# Mutating a nanobody against a beta-lactamase hydrolase-like protein

The target was a beta-lactamase hydrolase-like, phosphatase-like domain-containing protein from Burkholderiaceae.

Target sequence, possibly a single domain: MTASIPGFQRVGHDVAIGGQPSSDHLAQLKQEGFLSIVNLRPTFEQAGFDEQAEAIRGGLNYFHIPIVDADSLTPGAVNVLDGILADPVNLPVVVHCGSGNRVGALFALRAAWLKGADLHEALRIGRDHGLTRLEDDVRRILST

Starting nanobody, numbered sequentially along the chain: EVQLVESGGGLVQAGGSLRLSCVASGITISNAFMAWYRQPPGNERDWVATIYQRIPVYADSVKGRFTVSRDNAKNTLYLQMNSLEPEDTATYYCWDEARGIWGQGTLVTVSS

The two are predicted to dock like this:
Amino acid sequence: MTASIPGFQRVGHDVAIGGQPSSDHLAQLKQEGFLSIVNLRPTFEQAGFDEQAEAIRGGLNYFHIPIVDADSLTPGAVNVLDGILADPVNLPVVVHCGSGNRVGALFALRAAWLKGADLHEALRIGRDHGLTRLEDDVRRILST
Amino acid sequence: EVQLVESGGGLVQAGGSLRLSCVASGITISNAFMAWYRQPPGNERDWVATIYQRIPVYADSVKGRFTVSRDNAKNTLYLQMNSLEPEDTATYYCWDEARGIWGQGTLVTVSS
């Protein structure tokens, strides 16, 4: 069951977030009706298997937006994520990193930069999408 | 050694066009997460456009006027800039997001 993915949760109609799925989870995601997976982990964070190959073998669209640290939280990364979310051929989608924290950071920035959220609402949306350790970095980025 | 080298900047009249190039060496940029930024005189560096695989995204200020593209055979990123305005005057930088590598920049001056 995909519910055993660390930190996995559905957030809204078409988006789930979480930490690292196993190779078995990728096959199950397709069976549960997910069409796409967005991987935020840079290649040096080893998952123990070839996620791109396994996602494609399981019939998922695969996207890789590597987020190393706060310096990777850029307008380009946020806009690419937004474009993936805006295209119905990609939905429902799972967006994941190691624990969900980086997922939450991108969703907070998307809310503020693209959807008009103020700082308080952007951080609430971020927390709802897994934001934890990067919260201070998101606050700093949005205050500049 | 990895390098990004921008070229194609210059002086252009308002309403004109320029095409910027960013040639990568030491790395292959096909399917890479590549971006253009610009720094207007006396200001901070602003995001212009990003291309990821085949997905281009743009800052609102340049949508419909600028096009980012990539020629994998030449290992080159492009920025086609049309309908240029004096506010587009800046040094334009190529950036490899995954590696954190900047080019040296190419100056674009748009005269009124």
């Amino acid at each position: 069951m995909t519910a055993s993915i660390p930190g996995f949760q559905r957030v809204g109609h078409d988006v789930a977030i979480g930490g690292q799925p196993s190779s078995d989870h990728l096959a199950q995601l397709k069976q549960e009706g997910f069409l796409s997976i967005v991987n935020l982990r840079p290649t040096f964070e080893q998952a123990g298997f070839d996620e791109q190959a396994e996602a494609i073998r399981g019939g998922l669209n695969y996207f890789h937006i590597p987020i190393v640290d706060a310096d990777s939280l850029t307008p380009g990364a946020v806009n690419v994520l937004d474009g993936i979310l805006a295209d119905p051929v990609n939905l429902p989608v799972v967006v994941h990193c190691g624990s969900g924290n980086r997922v939450g950071a991108l969703f907070a920035l998307r809310a503020a930069w693209l959807k008009g959220a103020d700082l308080h609402e952007a951080l609430r949306i971020g927390r709802d999408h897994g934001l934890t350790r990067l919260e201070d970095d998101v606050r700093r980025i949005l205050s500049t | 050694e990895v390098q990004l080298v921008e070229s194609g900047g210059g002086l252009v009249q308002a309403g004109g066009s320029l095409r910027l190039s960013c040639v990568a060496s030491g790395i292959t940029i096909s399917n890479a997460f590549m971006a253009w930024y610009r720094q207007p005189p006396g200001n901070e560096r602003d995001w212009v456009a990003t291309i990821y695989q085949r997905i281009p995204v743009y800052a609102d200020s340049v949508k419909g006027r600028f096009t980012v593209s990539r020629d994998n055979a030449k290992n080159t990123l492009y920025l086609q800039m049309n309908s240029l305005e004096p506010e587009d005057t800046a040094t334009y930088y190529c950036w490899d997001e995954a590696r954190g590598i900047w080019g040296q920049g190419t100056l674009v001056t748009v005269s009124s």

All structures and binding outcomes here were predicted by computer, and none was measured.

1. The first mutation was tyrosine 52 to aspartate, in the binder's CDR2. The tyrosine lay against target His64 and Val80 and hydrogen-bonded to the His64 backbone. I'd call this variant a loser for predicted binding, by a wide margin, and the starting design remained the incumbent. No reliable binding pose emerged, probably because a short, charged side chain could replace neither the ring's packing nor its reach.

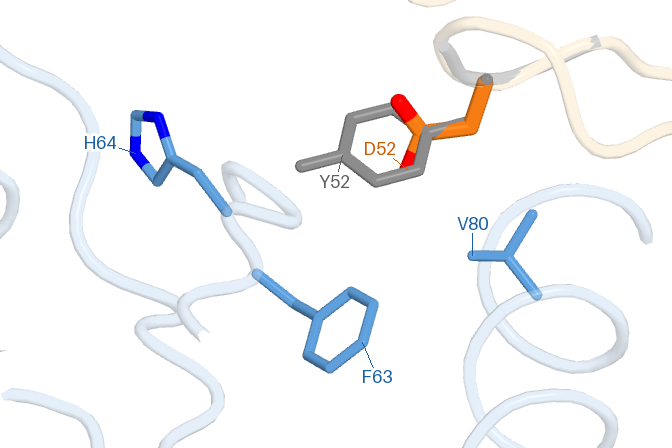
Tyrosine 52 to aspartate, overlaid on the earlier pose, with the old side chain gray, the new one orange, and target Phe63, His64 and Val80 blue. In every panel, a dashed line is a polar contact in that particular model; some don't hold up in repeat predictions, and the text doesn't count them.

2. Proline 56 to lysine changed a CDR2 residue that had no consistent contact with the target. This variant was predicted to be a far stronger binder than the incumbent and replaced it. The lysine made no lasting contact either, and binder Trp95 lost its packing against target Thr74. The contacts did not explain the gain, though removing proline may have freed the loop's backbone.

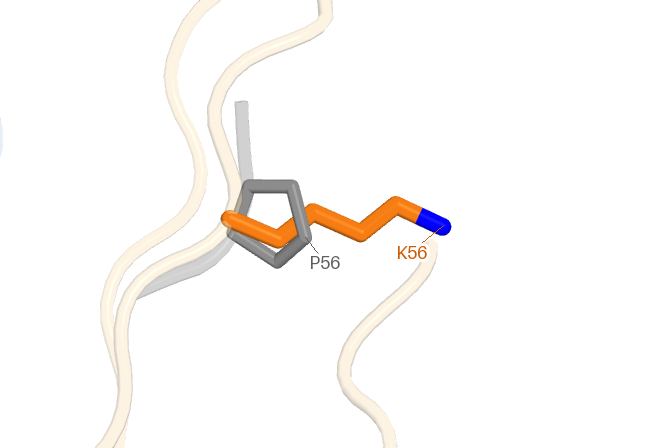
Proline 56 to lysine, with no target residue close enough to draw.

3. Glutamate 97 to leucine altered a CDR3 residue that touched and hydrogen-bonded to target Thr74. Computed affinity declined sharply, so the glutamate stayed. Leucine rested against target Pro66 instead, and binder Thr50 lost contact with target Gly76. The likely cost was the hydrogen bond, which a hydrocarbon side chain cannot make.

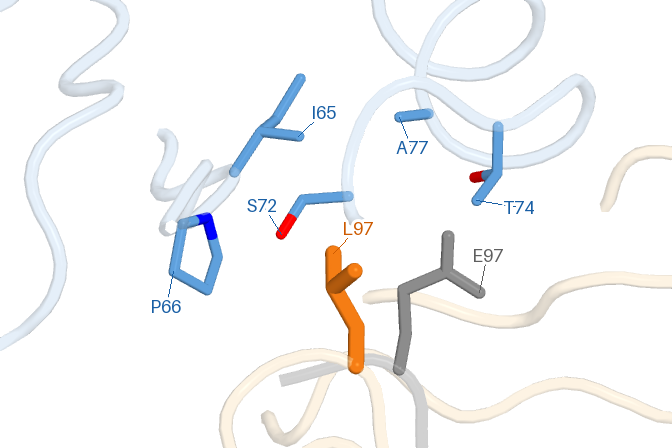
Glutamate 97 to leucine, with target Pro66, Ser72 and Thr74.

4. Alanine 98 to aspartate came next, at a CDR3 position that only grazed target Pro66. The predicted verdict was an impaired binder, and the mutation was dropped. The aspartate hydrogen-bonded to target Thr43, including its backbone, and packed against Pro66. However, binder Glu97 lost its hold on target Thr74, and binder Phe33 traded target Gly76 for Pro66. The new bonds apparently did not repay the disturbance next door.

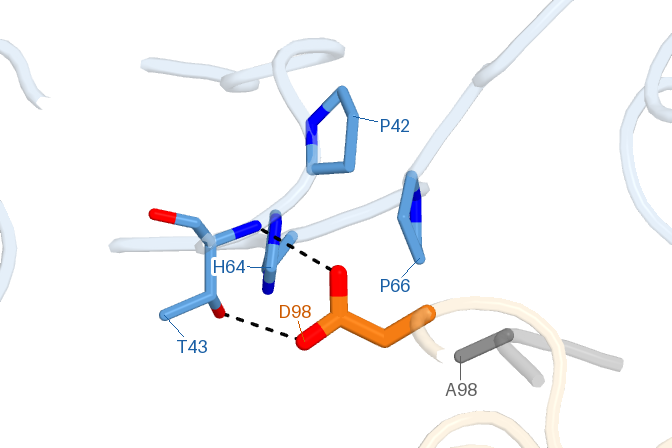
Alanine 98 to aspartate, with target Pro42, Thr43, His64 and Pro66.

5. Threonine 50 to arginine replaced a CDR2 residue that sat against target Gly76. In modelled binding, the variant fell far short of the incumbent and was set aside. It found no dependable pose. Glycine lets a partner approach a helix closely, so there may have been no room for a long, charged side chain.

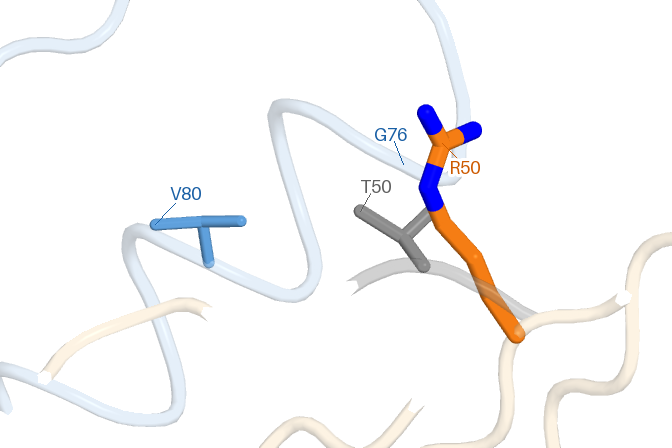
Threonine 50 to arginine, with target Gly76 and Val80.

6. Isoleucine 55 to leucine reshaped a CDR2 side chain that touched target Phe63, Val80 and Ile84. With leucine in place, the binder roughly matched the incumbent's predicted affinity, and isoleucine was kept. The leucine met target Gly83 instead, suggesting that this nonpolar patch could accept a similar side chain in a different spot.

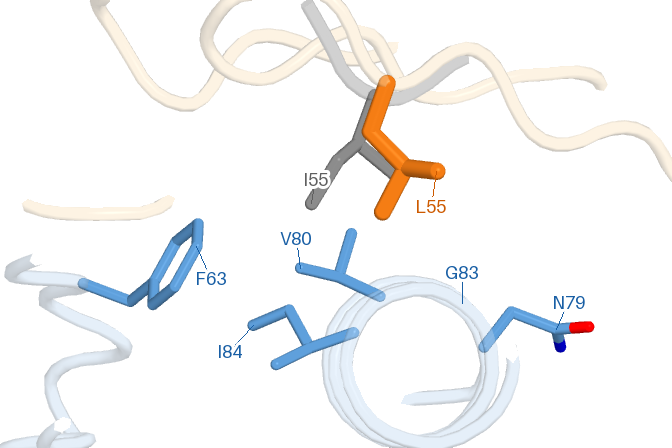
Isoleucine 55 to leucine, with target Phe63, Val80, Gly83 and Ile84.

7. Phenylalanine 33 to tyrosine added a hydroxyl to a CDR1 ring that contacted target Ile65, Gly76, Ala77 and Val80. I'd call it neutral for predicted binding, and the incumbent stood. The tyrosine kept only Ile65 and Val80, and binder Tyr52 stopped packing against target His64 and Val80. Meanwhile, binder Thr50 moved from target Gly76 to Val80, binder Ile55 reached target Gly83, and binder Arg54 formed a salt bridge with target Asp87. These gains and losses may have cancelled.

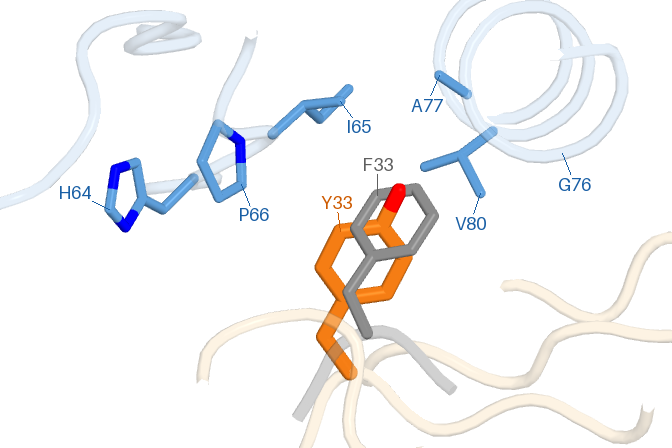
Phenylalanine 33 to tyrosine, with target Ile65, Gly76, Ala77 and Val80.

8. Glycine 100 to glutamate put a side chain at a CDR3 position with no regular target contact. The variant was a stronger binder in the prediction and became the incumbent, carrying Lys56 with it. Glu100 hydrogen-bonded to the side chain and backbone of target Ser72. Binder Glu97 shifted its packing from target Thr74 to Ser72, binder Phe33 and Ala98 settled against target Pro66, and binder Tyr52 lost target Val80. The added contacts seemingly outweighed any repulsion from nearby target Asp69 and Asp71.

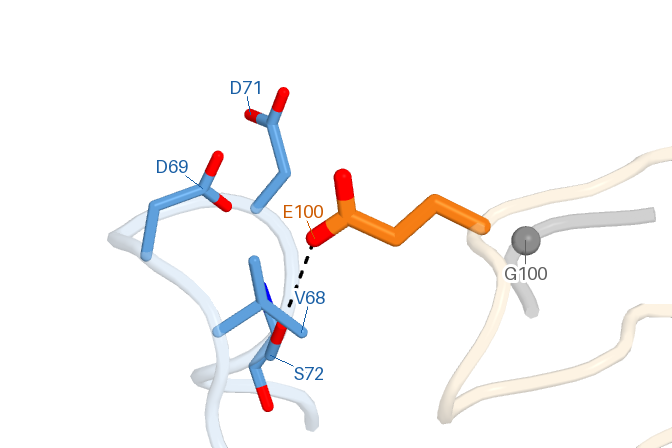
Glycine 100 to glutamate, with target Val68, Asp69, Asp71 and Ser72.

9. Isoleucine 55 to glutamate returned to the CDR2 contact with target Phe63, Val80 and Ile84. Predicted affinity dropped steeply, and the incumbent was retained. The variant could not be placed on the target with confidence. A carboxylate would probably have had to shed water against this nonpolar patch without gaining a polar partner.

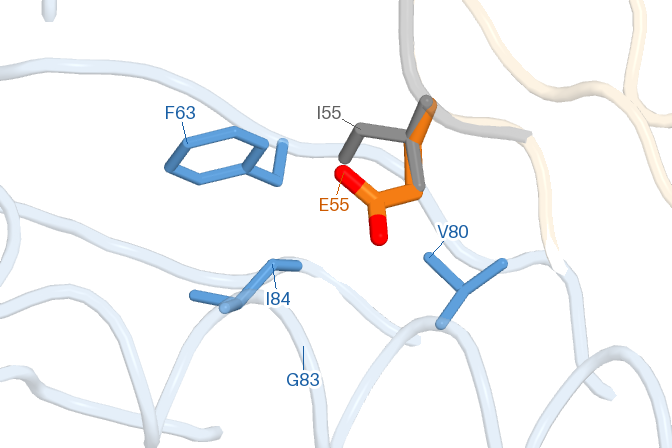
Isoleucine 55 to glutamate, overlaid on the earlier pose, with target Phe63, Val80 and Ile84.

10. Phenylalanine 33 to tyrosine was tried again, now alongside Glu100, with the original ring touching target Ile65, Pro66, Gly76, Ala77 and Val80. The computed verdict was a severely impaired binder, which was discarded. Tyrosine retained only Ile65 and Pro66, while binder Glu97 and Ala98 lost their packing against target Ser72 and Pro66, respectively. Since the same mutation had been neutral earlier, the arrangement that came with Glu100 may have left less room for the hydroxyl.

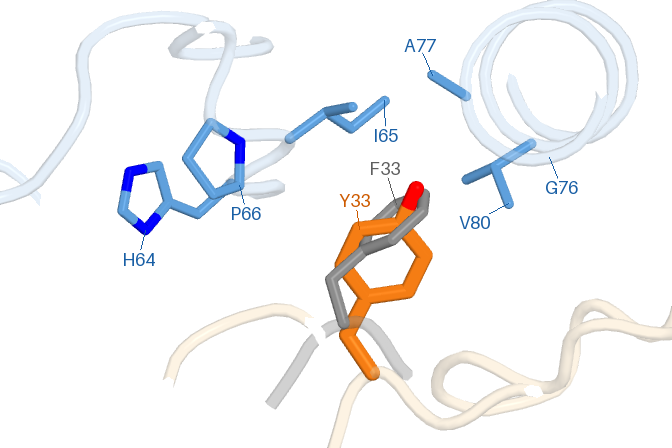
Phenylalanine 33 to tyrosine, with target Ile65, Pro66, Gly76, Ala77 and Val80.

11. Isoleucine 55 to histidine placed an imidazole ring where the binder met target Phe63, Val80 and Ile84. The variant's expected binding greatly underperformed the incumbent's, so isoleucine stayed. No trustworthy pose was found. Taken with the leucine and glutamate variants, this suggested that the position needed a nonpolar side chain.

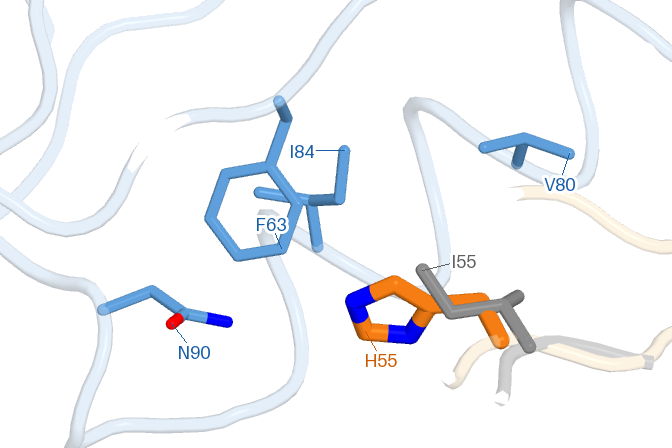
Isoleucine 55 to histidine, with target Phe63, Val80, Ile84 and Asn90.

12. Phenylalanine 33 to leucine exchanged the CDR1 ring lying against target Ile65, Pro66, Gly76, Ala77 and Val80 for a branched chain. With leucine in place, the binder outperformed the incumbent in predicted affinity and succeeded it. Leu33 touched just Ile65 and Val80. Binder Tyr52 regained target Val80, while binder Ile55 lost target Phe63 and binder Val57 lost target Val80. A smaller hydrophobic residue perhaps let the surfaces fit more comfortably, even though it touched less of the target.

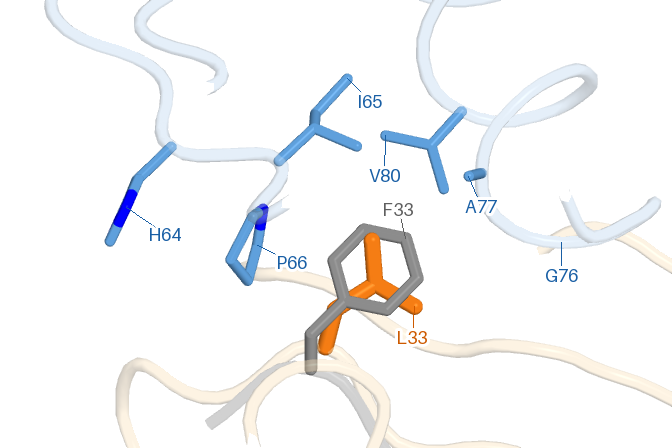
Phenylalanine 33 to leucine, with target Ile65, Pro66, Gly76, Ala77 and Val80.

13. Alanine 32 to leucine enlarged a CDR1 residue that made no persistent contact with the target. I'd call the mutation neutral for modelled binding, and it was not carried forward. Leucine did not engage the target either, so its extra bulk presumably had nothing to act on.

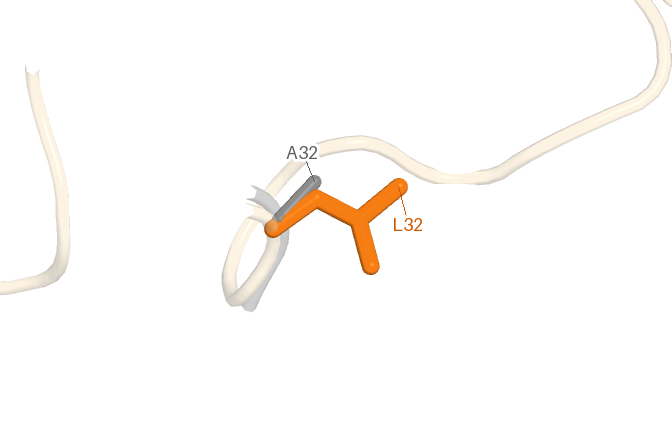
Alanine 32 to leucine, with no target residue near enough to show.

14. Glutamate 97 to tyrosine changed the CDR3 residue that leaned on target Ser72 and hydrogen-bonded to Thr74. This variant was predicted to be a much weaker binder than the incumbent and was rejected. Tyrosine touched target Ala77 instead, and binder Glu100 lost its bond to the backbone of target Ser72. As with leucine here, new packing seemed a poor substitute for the Thr74 hydrogen bond.

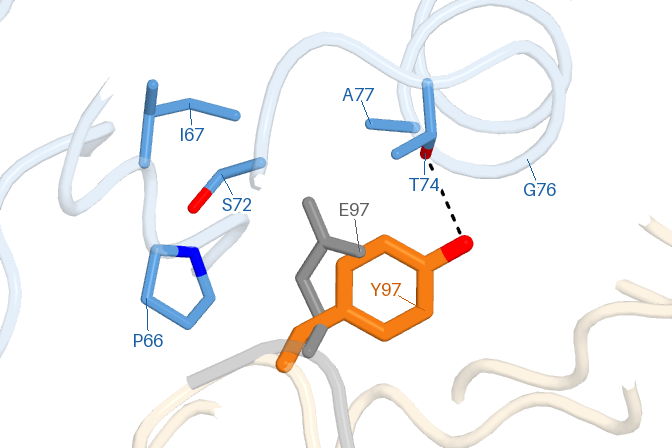
Glutamate 97 to tyrosine, with target Ser72, Thr74 and Ala77.

15. Alanine 98 to glycine removed a CDR3 methyl group that rested on target Pro66. Computed affinity held about steady, and alanine was retained. Glycine only brushed target Pro42, Pro66 and Val68, while binder Glu97 regained packing against target Thr74. Either the methyl contributed little or its neighbour made up the difference.

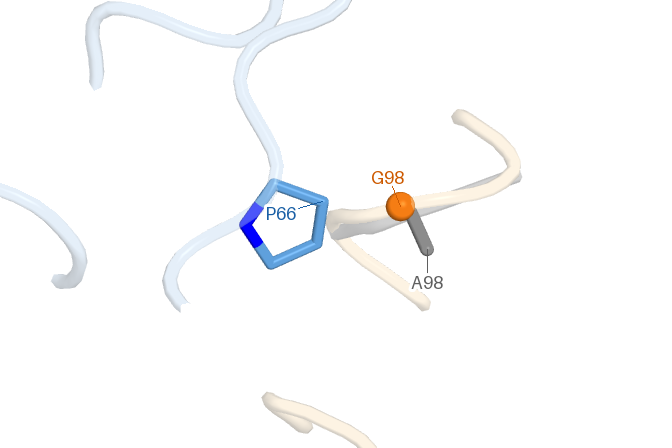
Alanine 98 to glycine, with target Pro66.

16. Serine 30 to glutamate added a charge at a CDR1 position lacking any stable target contact. The predicted verdict was an equivalent binder, leaving the incumbent unchanged. The glutamate also found no partner on the target, probably because it lay outside the interface.

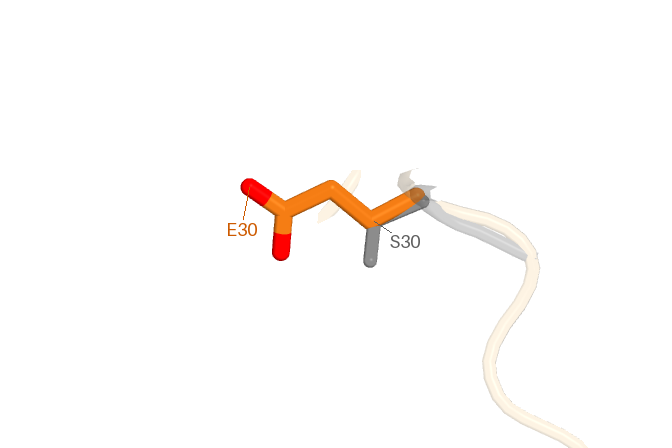
Serine 30 to glutamate, with no target residue close enough to draw.

The best design combined proline 56 to lysine, glycine 100 to glutamate and phenylalanine 33 to leucine. It was predicted to bind far better than the starting nanobody, with a confidently modelled interface.

Final sequence: EVQLVESGGGLVQAGGSLRLSCVASGITISNALMAWYRQPPGNERDWVATIYQRIKVYADSVKGRFTVSRDNAKNTLYLQMNSLEPEDTATYYCWDEAREIWGQGTLVTVSS

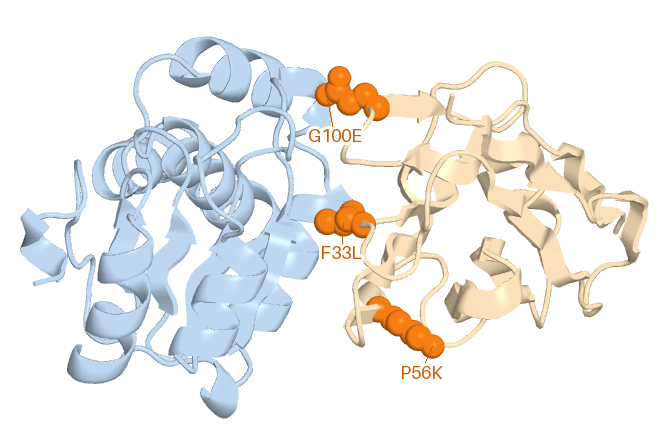
The whole final complex, with the target pale blue, the binder pale orange, and the mutated Leu33, Lys56 and Glu100 side chains as orange spheres.

Against this target, the predictions favored nonpolar packing around target Ile65, Val80 and Ile84. That meant leucine at binder position 33 and isoleucine or leucine at 55, with Tyr52 supplying both a ring and a hydrogen bond to the backbone of target His64. They also favored a compact residue, Thr50, facing target Gly76, and glutamates at binder positions 97 and 100 to hydrogen-bond with target Thr74 and Ser72. Lysine was strongly preferred to proline at 56, for reasons the contacts left open. Binder Trp47 and Val57 against target Asn79, and binder Gln53 bonded to the backbone of target Tyr62, also formed part of the interface but were never varied.

The predictions disfavored aspartate at binder positions 52 and 98, arginine at 50, polar residues at 55, leucine or tyrosine at 97, and tyrosine at 33 once Glu100 was present.